# Mutating a minibinder against Rpo5

The target is the archaeal DNA-directed RNA polymerase subunit Rpo5.

Target sequence: MAEEAKKVDVLKHFLVPQHQILTKEEAQKLLETYNISPLQLPVILATDPVVKTIGAKPGDIIKITRKGKLGQTFYYRRVV

Starting binder sequence: SAALRVAAIILIRALYQRIAEGRGSPRARRLLEKNGRRFGMTEEDMAQDAPEYEEEEIEEVYDVAEEVFDALDEEEEQD

The predicted pose of the binder on its target:
Amino acid sequence: MAEEAKKVDVLKHFLVPQHQILTKEEAQKLLETYNISPLQLPVILATDPVVKTIGAKPGDIIKITRKGKLGQTFYYRRVV
Amino acid sequence: SAALRVAAIILIRALYQRIAEGRGSPRARRLLEKNGRRFGMTEEDMAQDAPEYEEEEIEEVYDVAEEVFDALDEEEEQD
């Protein structure tokens, strides 16, 4: 039973950044909150292995959450 | 699972970055050698978007990487 507990939590480990595709609503809120256009976001290619794995398409915005002991940091990239 | 694959890609990138910066260890080199070409990753893919870790975190990062790679190996054996 201890081995199963070890395997279950690895993806939630604070050292593993989380990647999420934003909905259209979330993406619009992001852009409004920071008062930016999509073109001002750093880009990531649709051919990137992470993008392929999560199924993101050109035009999607990916939110990357890096957890640290002192808090969370968010990064955003636009798929091209 | 897709979540495990993403985690593996990110951890491979972290291993690659440390070794390229001259801060690798025999453990890091072994992990990268065994796992770095998963998912059709090229050297250019490995060089992208690596998280930076504090030196105090590195051994735990390697422990996490092994757990992720082991979980992927088990999924591949079942499929």

All structures and changes in binding described here are predictions, not measurements.

## Trial 1

Binder Leu4 rests against target Leu11, while binder Glu60 hydrogen-bonds to target His13 and touches target Leu15. Does p.Leu4Phe + p.Glu60Arg make the complex less stable?

Result: No, predicted stability is about the same, so the starting design remains the parent, the design on which the next trial builds. Phe4 meets target Val8, and Arg60 finds no lasting partner. The hydrogen bond may be dispensable, although the mutations could offset each other.

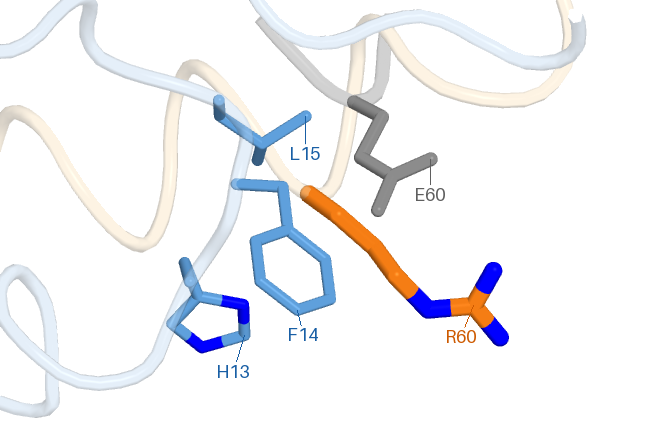
The p.Glu60Arg site beside target His13, Phe14 and Leu15, with the old side chain gray, the new one orange and target residues blue. Each close-up shows one of several predicted models, with close polar atoms joined by dashes; the description keeps to bonds found in a majority of the models.

## Trial 2

Glu52, in a binder loop, makes a backbone hydrogen bond to target Arg66. Does p.Glu52Asp reduce affinity?

Result: No, predicted affinity seems steady, and the parent stays. Asp52 keeps the bond, presumably because a backbone interaction depends little on side-chain length.

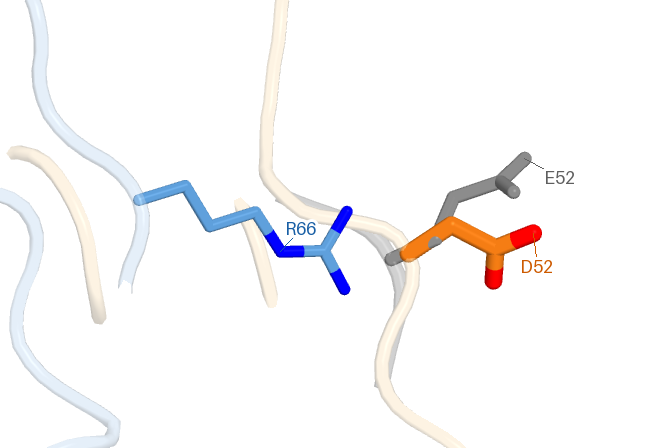
The p.Glu52Asp site with target Arg66.

## Trial 3

Ala7, in binder helix 1, only grazes target Leu11 and Val16, and binder Glu52 bonds through its backbone to target Arg66. Is there any binding benefit from p.Ala7Met + p.Glu52Phe?

Result: Neither benefit nor harm is predicted, and the pair is dropped. Met7 packs against both hydrophobic residues, and Phe52 keeps the backbone bond. Helix 1 loses other contacts, including binder Val6 with target His19, which may cancel the gain.

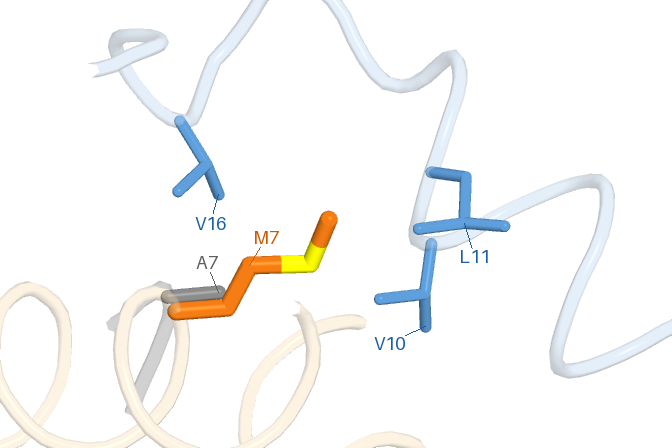
The p.Ala7Met site with target Val10, Leu11 and Val16.

## Trial 4

Glu74, in binder helix 4, forms a salt bridge with target Lys7. Does p.Glu74Trp weaken or strengthen the binder's grip?

Result: Neither, the modelled grip is essentially unchanged, and the parent stays. Trp74 makes no persistent contact, suggesting that the bridge is worth little, as is common for charge pairs exposed to water.

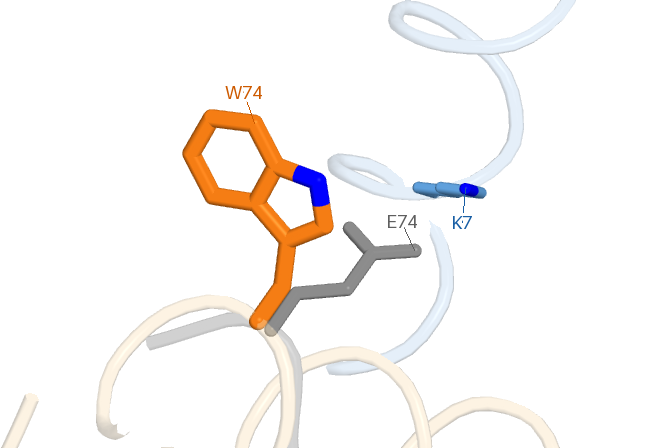
The p.Glu74Trp site with target Lys7.

## Trial 5

In binder helix 1, Ala3 touches target Leu11, and Ile9 lies against target Pro49 and Val50. Does p.Ala3Arg + p.Ile9Gly weaken or strengthen the association?

Result: It greatly weakens the predicted association and is discarded. The binder cannot be placed reliably, so its new contacts are unknown. Glycine removes a hydrophobic side chain and tends to destabilize helices, a plausible cause, but Arg3 may share the blame.

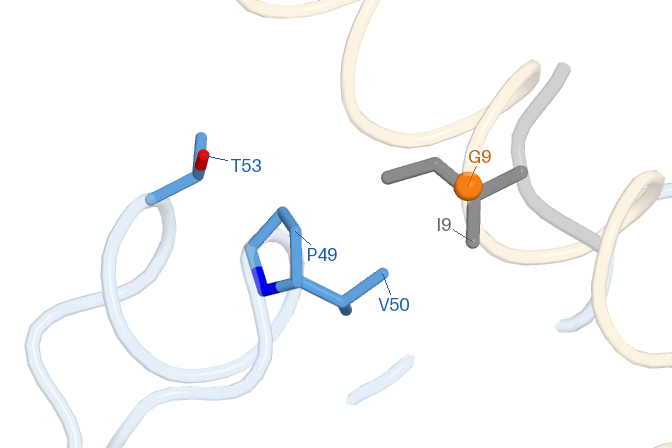
The p.Ile9Gly site with target Pro49, Val50 and Thr53.

## Trial 6

Arg13, in binder helix 1, forms a salt bridge with target Asp48. Does p.Arg13Lys affect binding?

Result: It seems to: predicted binding improves, and this variant becomes the parent. Lys13 keeps the bridge. Binder Gln48 now hydrogen-bonds to target Asp48, and binder Asp49 reaches target Ile44, though some packing elsewhere is lost. Lysine's smaller charged tip may leave room for this binder loop to approach.

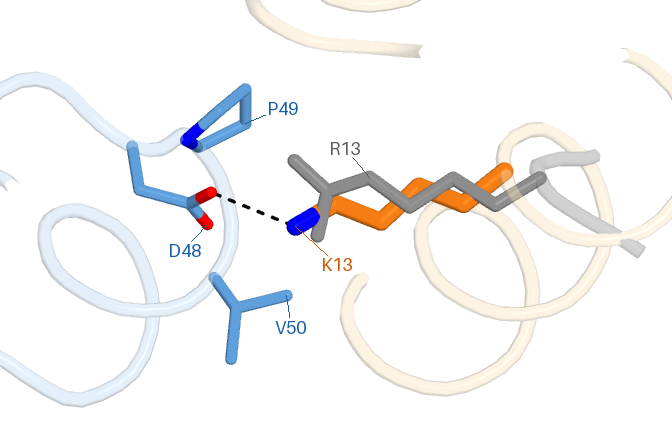
The p.Arg13Lys site with target Asp48, Pro49 and Val50.

## Trial 7

Ala2, near the start of binder helix 1, just brushes target Thr53. Does p.Ala2Ile make the complex less stable?

Result: No, computed stability is about the same, and the parent is retained. Ile2 also only skims that threonine, so its larger hydrophobic surface probably goes unused.

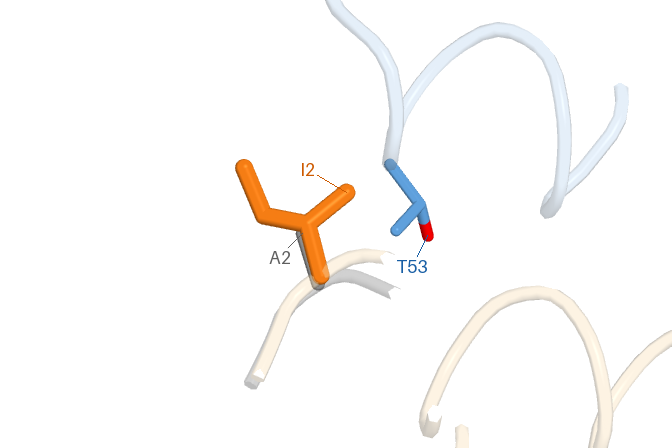
The p.Ala2Ile site with target Thr53.

## Trial 8

Gln78, in the binder's C-terminal tail, has no lasting contact with the target. Does p.Gln78Asn reduce affinity?

Result: No, affinity is expected to hold steady, and the mutation is not kept. Asn78 is equally detached, and shortening an amide side chain away from the interface likely matters little.

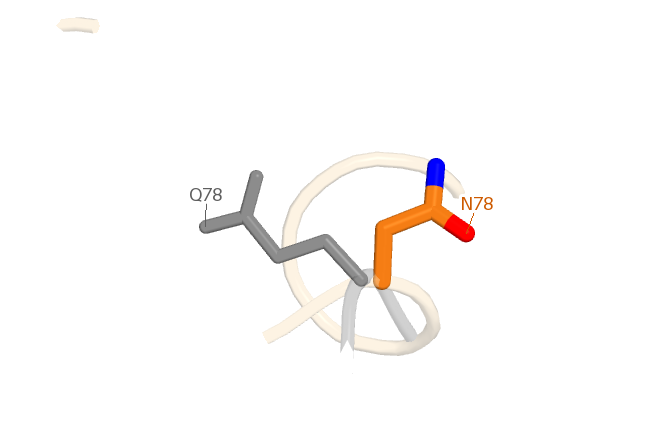
The p.Gln78Asn site, with no target residue near enough to draw.

## Trial 9

Binder Lys13 pairs with target Asp48. Binder Glu74 pairs with target Lys7 but also lies near the like-charged target Glu3. Is there any binding benefit from p.Lys13Arg + p.Glu74Ala?

Result: None. The pair is a predicted liability, and the parent stays. Ala74 loses contact with the target. Arg13 keeps its bridge, but binder Gln48 lets go of target Asp48. This mirrors trial 6, making arginine the likelier cause.

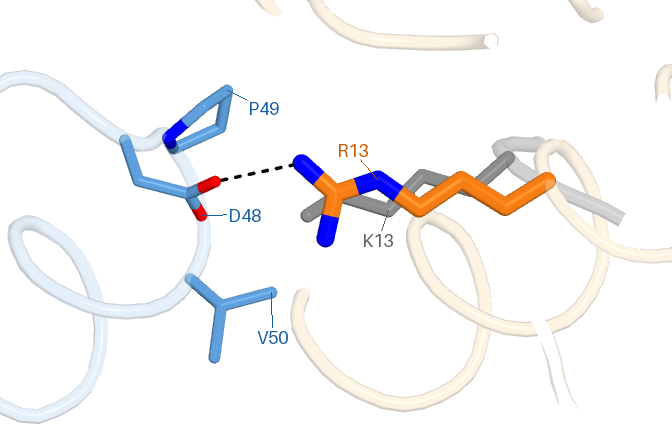
The p.Lys13Arg site with target Asp48, Pro49 and Val50.

## Trial 10

Met46, in binder helix 3, makes no sustained contact with the target. Does p.Met46Gly weaken or strengthen the grip?

Result: It weakens the predicted grip severely and is rejected. No dependable bound arrangement emerges, and direct contacts do not explain the loss. Methionine may support the binder's own fold, while flexible glycine may loosen the helix leading into the binder's Gln48 loop.

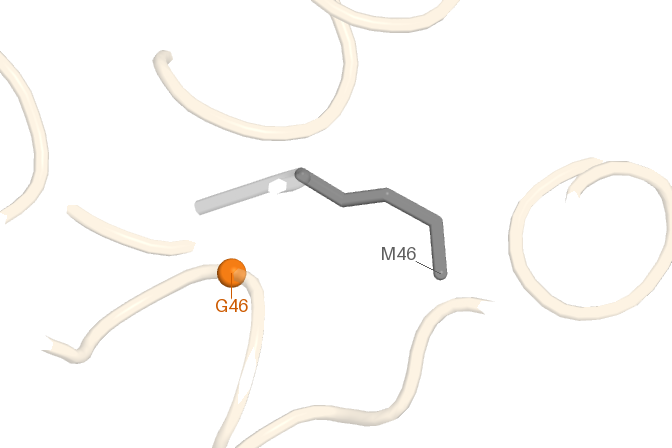
The p.Met46Gly site, with no target residue near enough to draw.

## Trial 11

Asp45, in binder helix 3, touches target Pro49. Binder Glu60 hydrogen-bonds to target His13 and leans on target Leu15. Does p.Asp45Trp + p.Glu60Met weaken or strengthen the association?

Result: It weakens the modelled association, so the parent stands. Trp45 spreads over target Leu45, Thr47, Asp48 and Pro49, and Met60 covers target His13, Phe14 and Leu15. However, binder Gln48 loses target Asp48, and binder Asp49 loses target Ile44. The bulky indole may displace this loop, although neither mutation is tested alone.

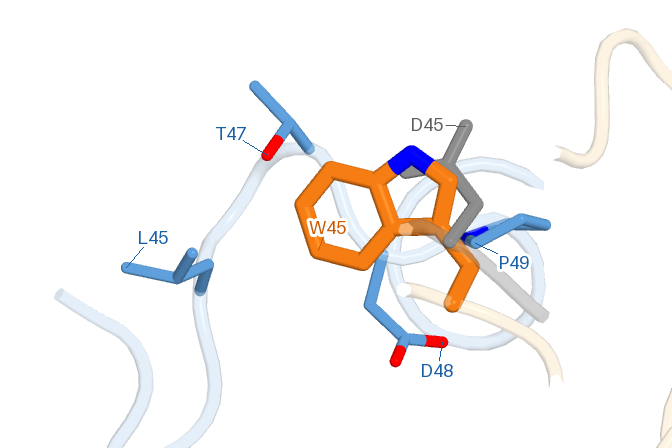
The p.Asp45Trp site with target Leu45, Thr47, Asp48 and Pro49.

## Trial 12

In binder helix 4, Glu57 touches target Leu15, and Glu74 bridges to target Lys7 near target Glu3. Does p.Glu57Thr + p.Glu74Leu affect binding?

Result: It doesn't appear to in the prediction, and the parent is unchanged. Neither new side chain holds on to the target, which suggests that both glutamates are peripheral.

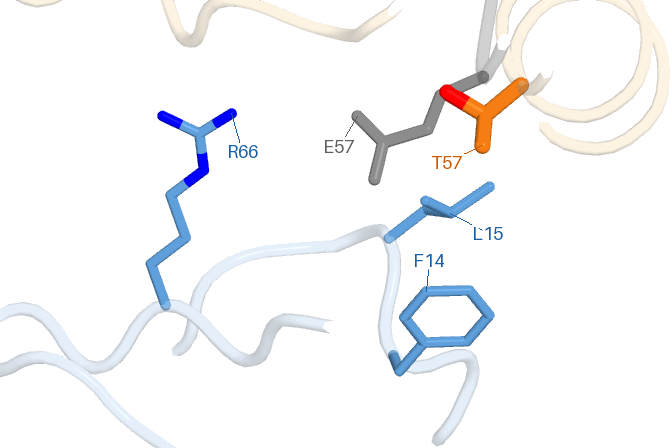
The p.Glu57Thr site with target Phe14, Leu15 and Arg66.

## Trial 13

In binder helix 1, Ala2 grazes target Thr53, and Gln17 has no regular target partner. Does p.Ala2Ile + p.Gln17Arg make the complex less stable?

Result: No, it is predicted to become more stable, and both mutations enter the parent. Neither new residue engages the target any further. Elsewhere, binder Gln48 gains target Ile44 as binder Asp49 loses it, and the bridge to target Lys7 disappears. Since Ile2 alone is neutral in trial 7, Arg17 seems to matter, alone or with Ile2. The contacts offer no clear reason.

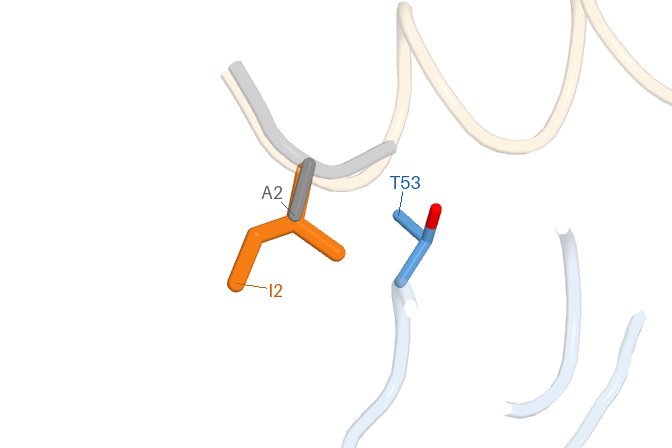
The p.Ala2Ile site with target Thr53.

## Trial 14

Binder loop residue Gln48 packs against target Ile44 and hydrogen-bonds to target Asp48 and the backbone of target Leu45. Binder Tyr53 lies against target Leu15 and Arg66, hydrogen-bonding to the leucine's backbone. Does p.Gln48Trp + p.Tyr53Ile reduce affinity?

Result: Yes, predicted affinity falls sharply, and the pair is discarded. Trp48 retains only the contact with target Ile44, and Ile53 disengages. Losing well-placed hydrogen bonds probably explains the drop, but the cost cannot be divided between the mutations.

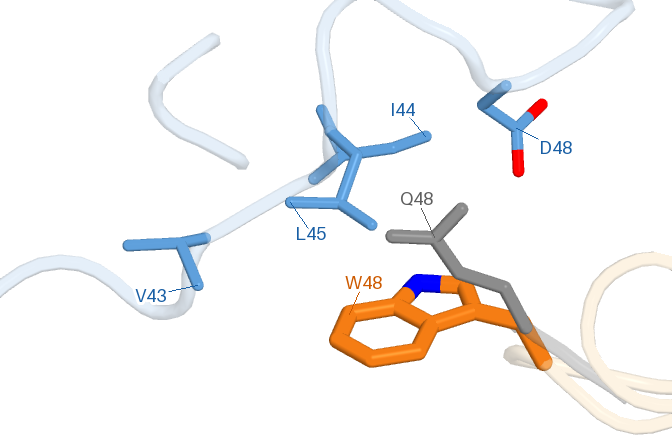
The p.Gln48Trp site with target Val43, Ile44, Leu45 and Asp48.

## Trial 15

Glu33, in binder helix 2, has no persistent target contact. Binder Glu60 hydrogen-bonds to target His13 and touches target Leu15. Is there any binding benefit from p.Glu33Arg + p.Glu60Ala?

Result: Yes, a predicted benefit, and both mutations join the parent. Arg33 stays off the target, and Ala60 scarcely reaches target Leu15. Binder Ile10 and Leu11 now meet target Val16, and binder Asp49 regains target Ile44. A smaller residue at position 60 may let the binder settle differently, though this trial cannot exclude a role for Arg33.

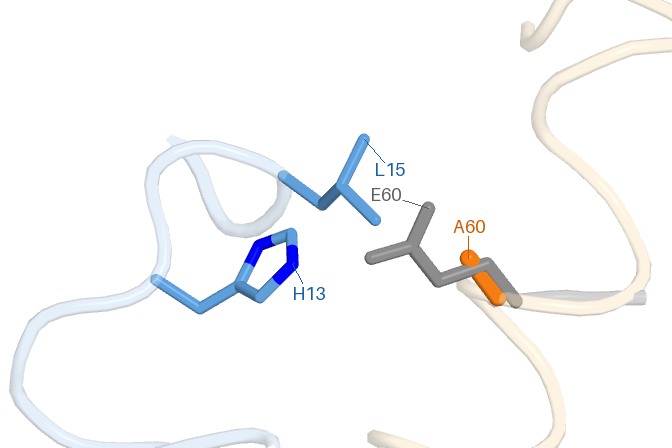
The p.Glu60Ala site with target His13 and Leu15.

## Trial 16

Binder Glu52 still makes its backbone hydrogen bond to target Arg66. Does p.Glu52Asp weaken or strengthen the grip of the current parent?

Result: Neither, the computed grip is much the same, and Glu52 stays. Asp52 preserves the bond. Glutamate, aspartate and phenylalanine all maintain it, so the side chain seems unimportant here.

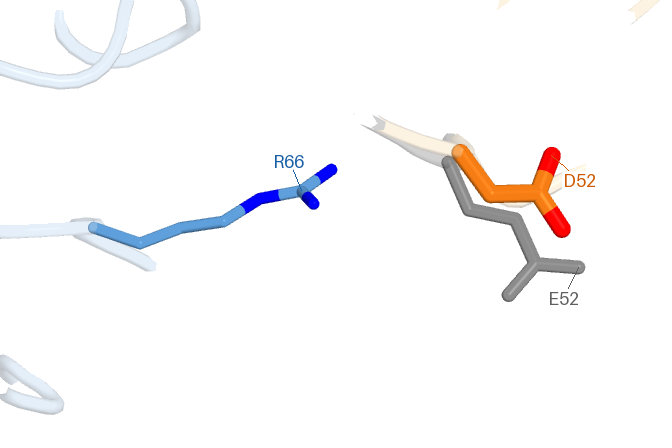
The p.Glu52Asp site with target Arg66.

## Trial 17

Binder loop residue Asp49 touches target Ile44 and forms a salt bridge with target Arg77. Does p.Asp49Gln weaken or strengthen the association?

Result: It weakens the predicted association, and Asp49 is retained. Gln49 still touches target Ile44, but a neutral amide cannot form the bridge, and binder Ile10 and Leu11 slip off target Val16. The charge pair likely helps hold the binder in position.

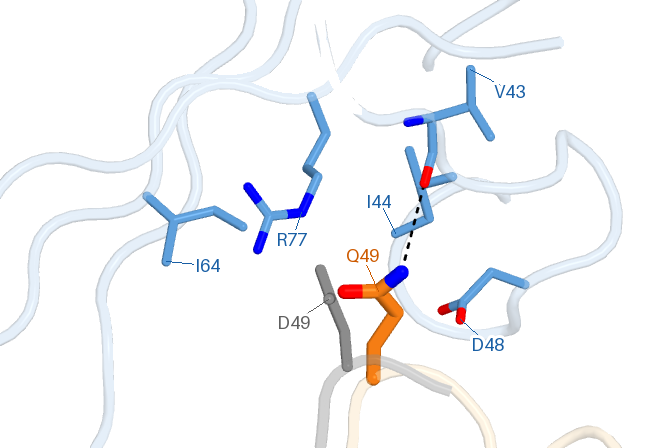
The p.Asp49Gln site with target Ile44, Asp48, Ile64 and Arg77.

## Trial 18

Binder Lys13 forms a salt bridge with target Asp48, as binder Glu56, in helix 4, does with target Lys69. Does p.Lys13Arg + p.Glu56Asp affect binding?

Result: It seems to: predicted binding weakens greatly, and the parent stays. Arg13 keeps its bridge, but Asp56 loses its partner, perhaps because it is too short. Some packing on target Val16 and Ile44 also goes. Arginine is already disfavored in trial 6, and the lost bridge may add to that cost, even though both mutations conserve charge.

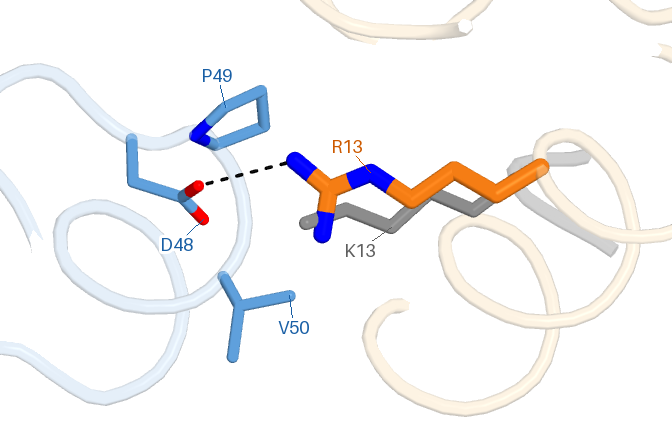
The p.Lys13Arg site with target Asp48, Pro49 and Val50.

## Trial 19

Binder Ala60 makes only glancing contact with target Leu15. Does p.Ala60Glu make the complex less stable?

Result: Yes, the modelled complex becomes less stable, and Ala60 is kept. Glu60 packs against target Leu15 without recovering its bond to target His13, and binder Asp49 loses packing against target Arg77. Because Arg33 remains, this reversal isolates a preference for alanine over glutamate. Alanine may help by favoring the helix and by not placing a charge beside a hydrophobic residue.

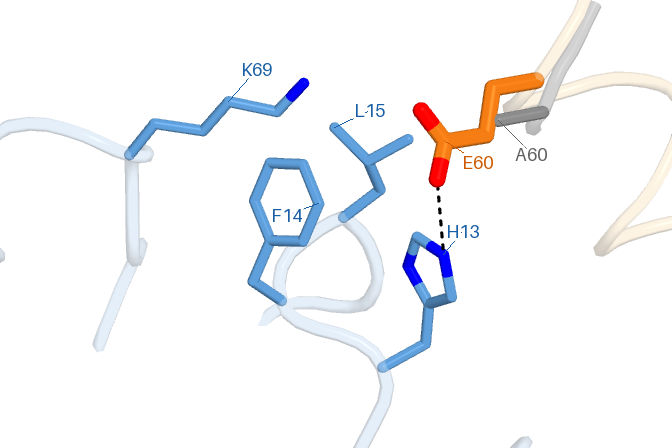
The p.Ala60Glu site with target His13, Phe14, Leu15 and Lys69.

## What this target wants from a binder

The best design carries p.Ala2Ile + p.Arg13Lys + p.Gln17Arg + p.Glu33Arg + p.Glu60Ala. It is predicted to bind far better than the starting design, with a confidently modelled interface.

Final binder sequence: SIALRVAAIILIKALYRRIAEGRGSPRARRLLRKNGRRFGMTEEDMAQDAPEYEEEEIEAVYDVAEEVFDALDEEEEQD

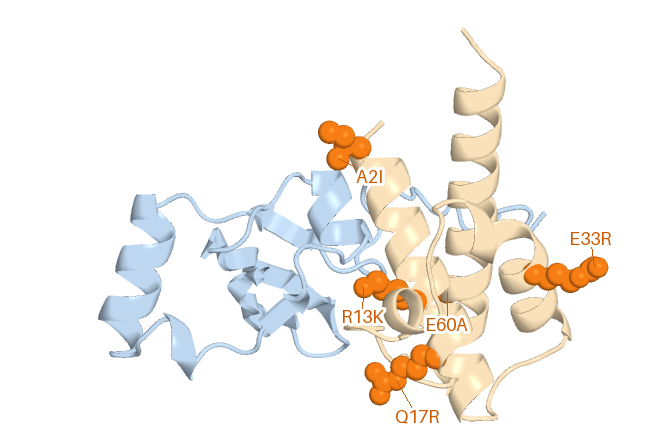
The whole final complex, with the target pale blue, the binder pale orange and side chains that differ from the start as orange spheres.

The predictions favor a precise polar arrangement around target Asp48 and Arg77. Binder position 13 does better with lysine than arginine, binder Gln48 supplies hydrogen bonds, and binder position 49 does better with charged aspartate than glutamine. Binder Tyr53, bonded to the backbone of target Leu15, and binder Glu56, paired with target Lys69, also seem worth keeping, although they and Gln48 are tested only in paired mutations.

Hydrophobic side chains complete the modelled interface: binder Ile9 on target Pro49 and Val50, binder Ile10 and Leu11 on target Val16, and binder Val61 on target Leu15. Nearby, small, uncharged alanine is favored over glutamate at binder position 60. Binder positions 2, 52, 74 and 78 appear tolerant.

The predictions argue against glycine in the binder's helices, even at Met46, which has no steady hold on the target. They also discourage bulky replacements that cost the Gln48 loop its hydrogen bonds, since added contact does not by itself improve predicted binding.